User: The target is an SH3-like domain-containing protein from Chitinivorax: MNSKHLLLLTKLLLSWLPACLPAAASALDFQSVAPGVAILRTAPSVQAKPIFVLSRATPLEVMLLDGDWAKVRDRDGTMGWLERKRLSTRSMVVVNLKRTVVRAKADESASVLFEVEKDVLLEALERPNSGWVKVRLQNGPVGFIRLNEIWGM

The starting minibinder is: MIRVARLRLEDDGSLIIEAKDDDKLEKAKELAESYGYKVVSSKSPKKKIIVVLNFEEDEDFTEEVLEILR

Backbone model:
């Protein structure tokens, strides 16, 4: 077996190692309520006692997955179970201050595009960068808000 | 601007609708009555709620209520 074939075999073996489970096991993350009705329940069963009905696009922290069910926590700290089909990977955040602003750039001195109040939903377009998050208001303007002023990522 | 909203469900089969805006509460009450639900209102200076009795987890009604509140 010549050196070219040995090199190809070692490259193939190395490509398997990066796909190991540790990264997937640390992937507890935020999701949002898919279109339709999401009922938060006391246990992972359709017969379990309902607690709340959540509006679409509500951001939720996914605590763990169990089959077709997810245990989630909302911004207010309420925990419960909902069906996984009622979750979406669409990245949504909610404003967590009484009042703040969305700015034209990721900078404290940037001009204000618009004001937002507590509980306003914003779509997060990118992962946080240096404490700023690029967001879109509904299907409208895009700007930047500080990570510590929102909840959902 | 669209906000998060949620509705509370009680052990006795009641759906609790709370809003600060009187117009939204009246719209929610009219909607519930149009679906055939019996509705009890409670108005105090601090909290304004509507109680929908014998709620049947109707998806269309529930989604419409949440859209009124958002």
């Amino acid at each position: 077996m010549n050196s070219k074939h040995l090199l190809l075999l070692t490259k193939l073996l190395l490509s398997w190692l990066p796909a190991c489970l540790p990264a997937a096991a640390s992937a507890l993350d935020f999701q949002s309520v898919a279109p339709g009705v999401a009922i938060l329940r006391t246990a992972p069963s359709v017969q379990a006692k309902p607690i709340f009905v959540l509006s679409r696009a509500t951001p939720l922290e996914v605590m763990l997955l169990d089959g077709d069910w997810a245990k989630v926590r909302d911004r207010d700290g309420t925990m419960g179970w909902l069906e996984r089909k009622r979750l979406s990977t669409r990245s949504m955040v909610v404003v967590n201050l009484k009042r703040t602003v969305v700015r034209a750039k990721a900078d404290e001195s940037a001009s204000v595009l618009f004001e937002v109040e507590k509980d306003v939903l914003l779509e997060a377009l990118e992962r946080p960068n240096s404490g700023w998050v690029k967001v879109r208001l509904q299907n409208g303007p895009v700007g930047f808000i500080r990570l510590n002023e929102i909840w959902g990522m | 601007m669209i906000r998060v909203a949620r509705l509370r469900l009680e052990d006795d089969g009641s759906l609790i609708i709370e809003a600060k805006d009187d117009d939204k509460l009246e719209k929610a009450k009219e909607l519930a009555e149009s679906y055939g639900y019996k509705v009890v209102s409670s108005k105090s200076p601090k909290k304004k709620i509507i109680v929908v009795l014998n709620f049947e987890e109707d998806e269309d009604f529930t989604e419409e209520v949440l859209e009124i509140l958002r």

Where does it sit?

Model: All structures and binding effects here are inferred by computation, not observed. The binder's first strand pairs with target I51 to S55, its N-terminal loop lies against target V116 to L121, and its second helix runs past target V37 and R56. Each candidate is compared with the template, the best design so far.

User: What about E59M with L66R? In that helix, E59 grazes target G36, V37 and R86, while L66 rests on target S55.

Model: The pair is computed to be strongly unfavorable. No reliable pose emerges, so neither change can be singled out.

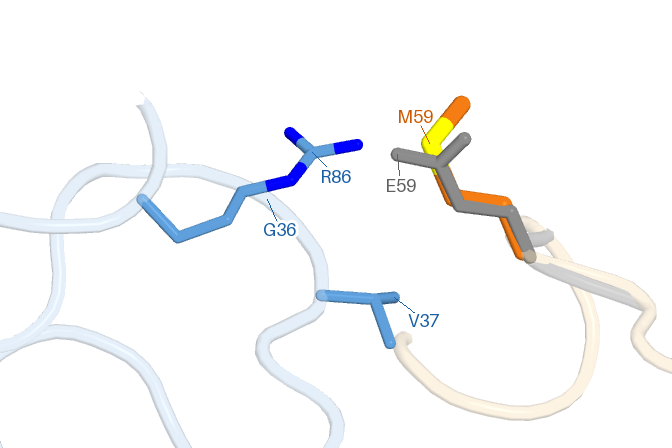
E59M superimposed near target G36, V37 and R86, with old side chains gray, new ones orange and target residues blue. In every panel, a dashed line is a polar contact in that particular model; the text follows the consensus of the predictions, so the two can differ.

User: And V4A with R8Q? Loop residue V4 touches target T58, V94, D119 and L121; strand residue R8 touches target F52.

Model: This candidate scores far below the template. Q8 still meets F52, but A4 retains only L121 and its backbone hydrogen bond to D119. Alanine probably underfills valine's niche.

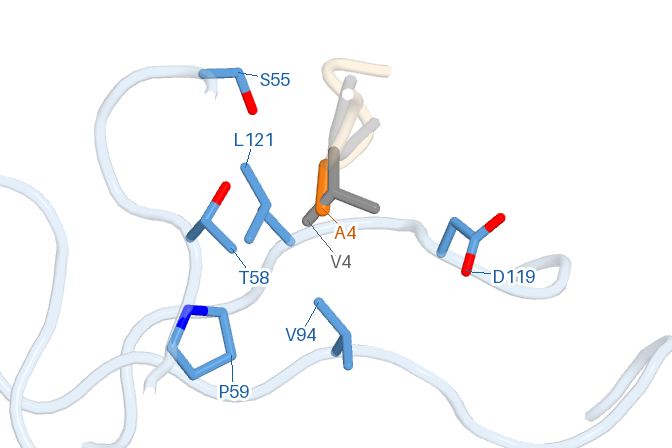
V4A beside target T58, V94, D119 and L121.

User: Next come R6E and E67D. R6 lies on target F52 and L54 and forms salt bridges with D74 and D76; E67 bridges to target R56.

Model: They are expected to reduce affinity. D67 keeps its bridge, whereas E6 loses both and puts negative charge near D74, the likelier cause.

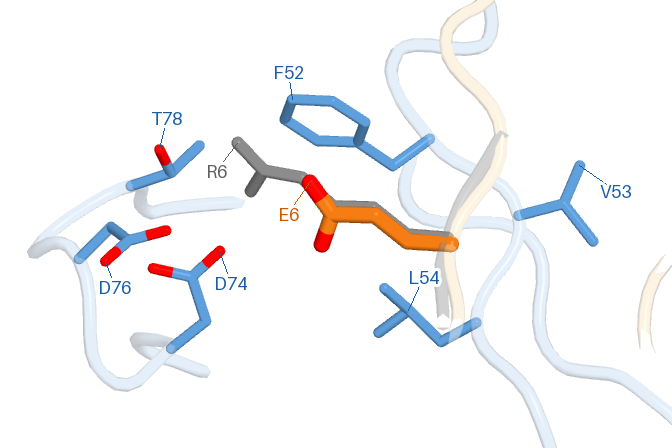
R6E beside target F52, D74 and D76.

User: How do R8L and L9N fare? R8 meets target F52, and L9 contacts target P50, I51 and V53.

Model: Far below the template. The pose changes and neither new residue holds a steady contact. Polar asparagine may suit that nonpolar patch poorly, though R8L could contribute.

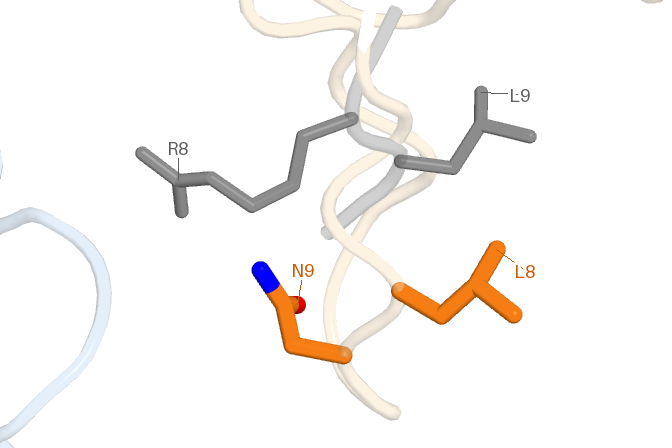
L9N and R8L, with the two binders superimposed.

User: What of A5F with T62H? A5 hydrogen-bonds to target S55 through its backbone, and helix residue T62 touches target V53.

Model: Together they are computed to be unfavorable. F5 keeps those bonds without adding contacts, H62 also reaches target V37, and binder R70 leaves S55. Added bulk may disturb the fit, but the contacts give no clear cause.

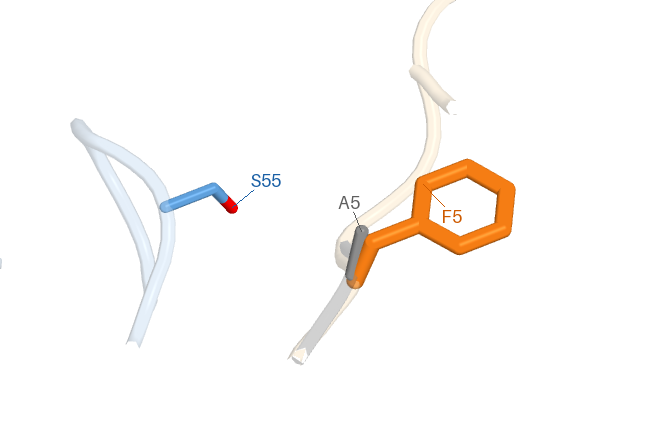
A5F beside target S55.

User: And R6Q with L66K, replacing the bridges to target D74 and D76 and the leucine on target S55?

Model: Predicted affinity falls sharply, and no dependable pose is found. Lost charge pairing or a lysine in place of a nonpolar contact could be responsible.

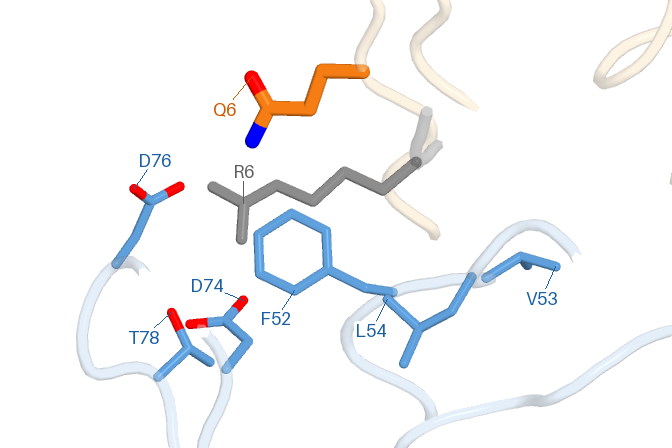
R6Q superimposed near target F52, D74 and D76.

User: What about R8Q with L9F? R8 rests on target F52, and L9 on target P50, I51 and V53.

Model: This pair is expected to enhance affinity and becomes the template. Q8 stays on F52, while F9 keeps leucine's contacts and adds F52. The ring plausibly covers the patch more fully, although neither change is isolated.

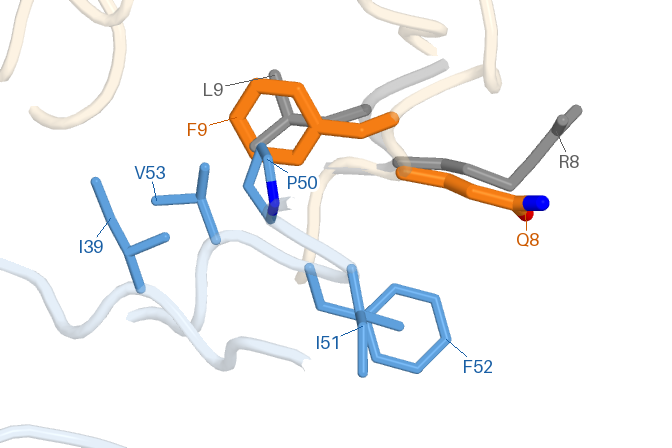
L9F and R8Q beside target P50, I51, F52 and V53.

User: Next, I2V and L7V. Their backbones bond to target L121 and V53 respectively; I2 also touches target Q138, and L7 lies against V53.

Model: The candidate scores level with the template, which stays. Both valines preserve those contacts, suggesting that slightly smaller side chains suffice.

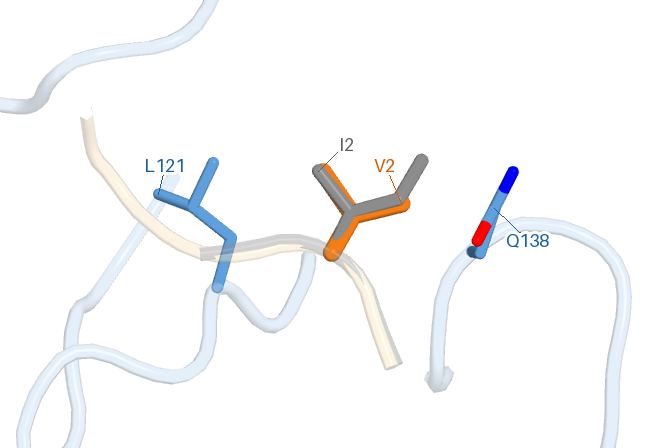
I2V beside target L121 and Q138.

User: And R6N with D11E? R6 bridges to target D74 and D76, while loop residue D11 only brushes target K49.

Model: The pair is computed to be neutral and is not kept. N6 trades the bridges for hydrogen bonds to target S55 and contact with L54, and E11 bridges to K49. These gains may offset the loss.

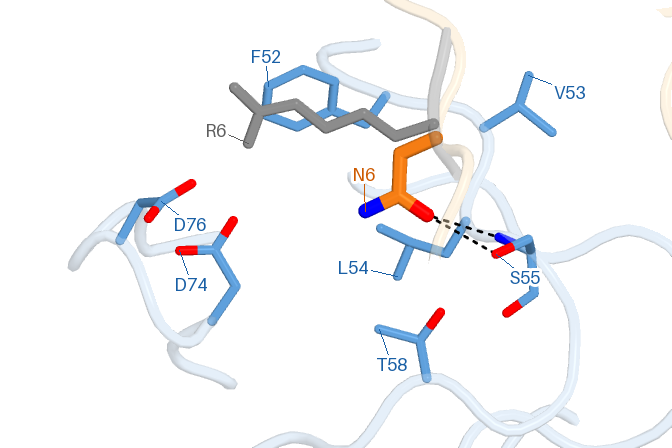
R6N beside target L54, S55, D74 and D76.

User: What does R6H do alone, where arginine meets target F52, D74 and D76?

Model: It scores below the template. H6 touches target F52 and L54 but has neither arginine's bridges nor asparagine's hydrogen bonds, so the lost polar contacts seem to go uncompensated.

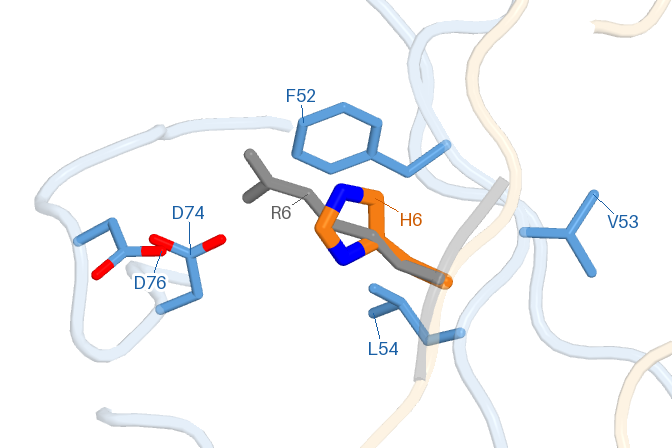
R6H beside target F52, L54, D74 and D76.

User: How about M1W with L66N? M1 touches target F114, V116, V120 and L137; L66 now touches target V53 and S55.

Model: A large reduction in affinity is expected. W1 swaps F114 for E117, N66 merely skims target V37 and S55, and binder R70 lets go of target R56. The helix may be less well seated, though tryptophan could share the blame.

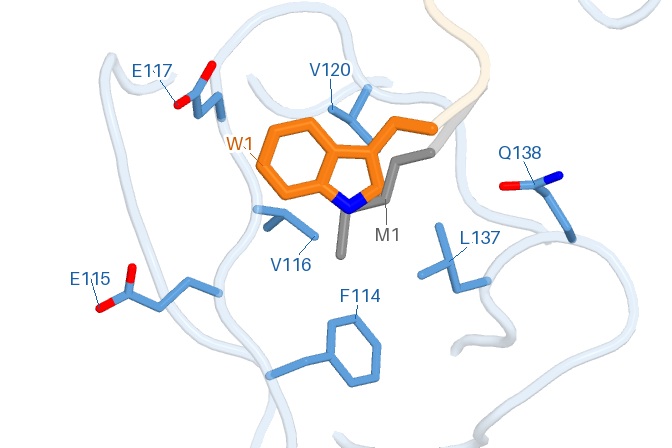
M1W beside target F114, V116, E117, V120 and L137.

User: And I2P, at the residue that bonds to target L121 and touches Q138?

Model: It is computed to be highly unfavorable. P2 keeps both contacts, so they don't explain the drop, though binder R70 loses target R56. Proline's rigid backbone may strain the loop.

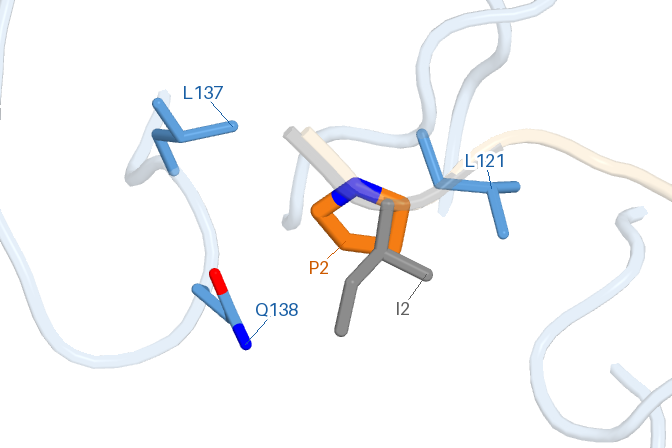
I2P beside target L121, L137 and Q138.

User: What about F9S with L66I? F9 covers target P50 to V53, and L66 meets target V53 and S55.

Model: They score far below the template, without a trustworthy pose. Serine probably leaves the patch uncovered, and isoleucine's branching may also suit the helix less well.

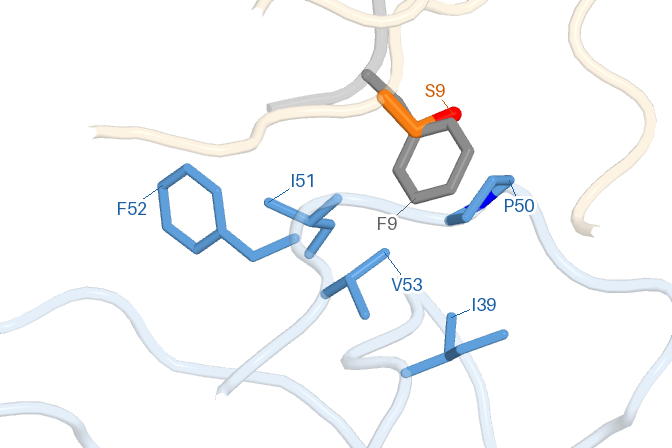
F9S superimposed near target P50, I51, F52 and V53.

User: And Q8I, where glutamine lies on target F52?

Model: Expect reduced affinity. I8 still touches F52, while binder M1 loses target F114 and binder E63 loses target G36. The local contacts offer no explanation.

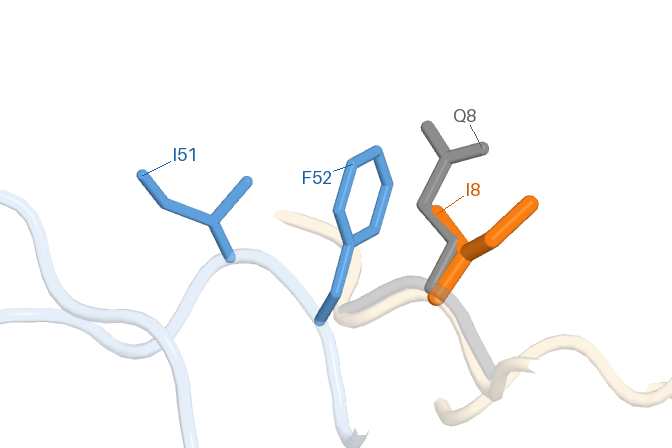
Q8I beside target I51 and F52.

User: What about T62I, at the helix contact with target V53?

Model: The computed effect is neutral, so the template stands. I62 adds target V37 as binder E63 loses target G36, perhaps an even trade.

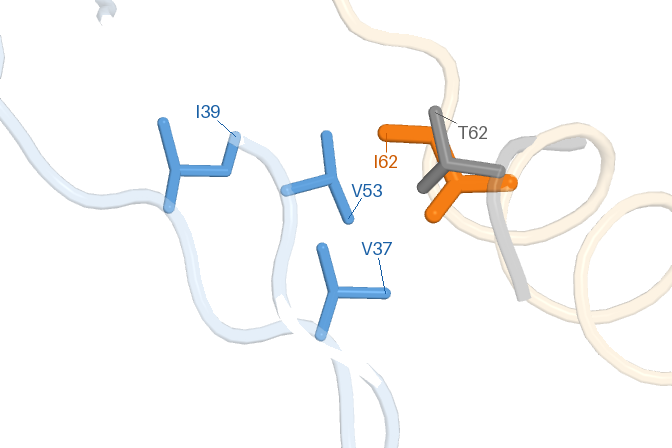
T62I beside target V37, I39 and V53.

User: And V4A with D11Y? V4 nestles among target T58, V94, D119 and L121; D11 grazes target K49.

Model: This candidate scores far below the template. Neither new residue keeps steady contact, and binder M1 loses target F114 and V116. Both V4A candidates fare poorly, suggesting that valine anchors the loop, though each carries another change.

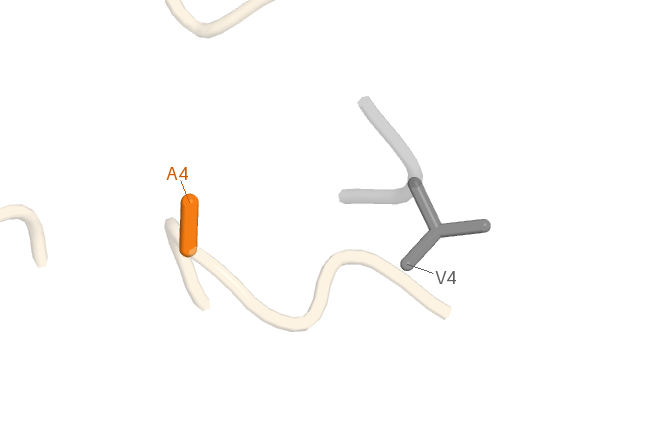
V4A, with the two binders superimposed.

User: What about E57A? This loop glutamate forms a salt bridge with target R41.

Model: The change is computed to be favorable and joins the template. A57 makes no lasting contact, but binder F55 now settles on target K49 and P50. Giving up an exposed bridge may let the loop make this more useful contact.

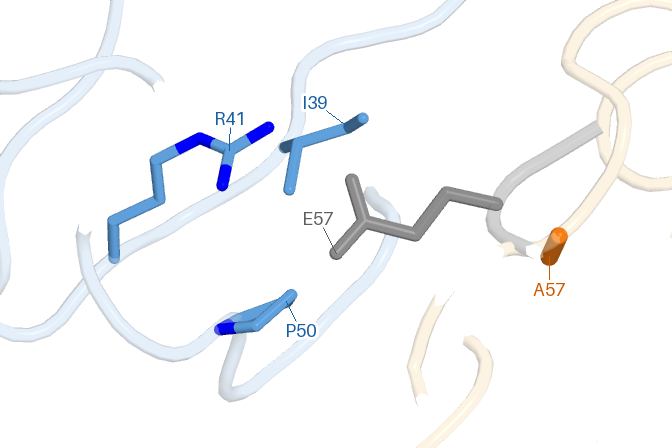
E57A beside target I39, R41 and P50.

User: Which design is best overall?

Model: The one carrying R8Q, L9F and E57A, which scores far above the start and has a confidently predicted interface: MIRVARLQFEDDGSLIIEAKDDDKLEKAKELAESYGYKVVSSKSPKKKIIVVLNFEADEDFTEEVLEILR

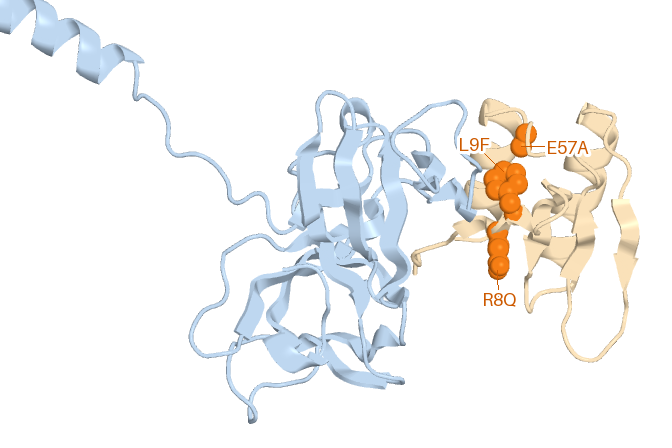
The final complex, with the target pale blue, the binder pale orange and the changed side chains as orange spheres.

User: What does this target want from a binder?

Model: The predictions favor backbone pairing with target I51, V53, S55, D119 and L121, supported by nonpolar side chains: valine at binder position 4, phenylalanine at 9 and, as far as paired changes show, methionine at 1 and leucine at 66. Position 6 suits arginine facing target D74 and D76, although asparagine is tolerated alongside D11E. Glutamine is preferred to isoleucine at 8, and alanine to glutamate at 57.

They argue against proline at 2 and histidine at 6. Less certainly, because the changes come in pairs, they disfavor alanine at 4, glutamate at 6, small polar residues at 9, and replacing L66.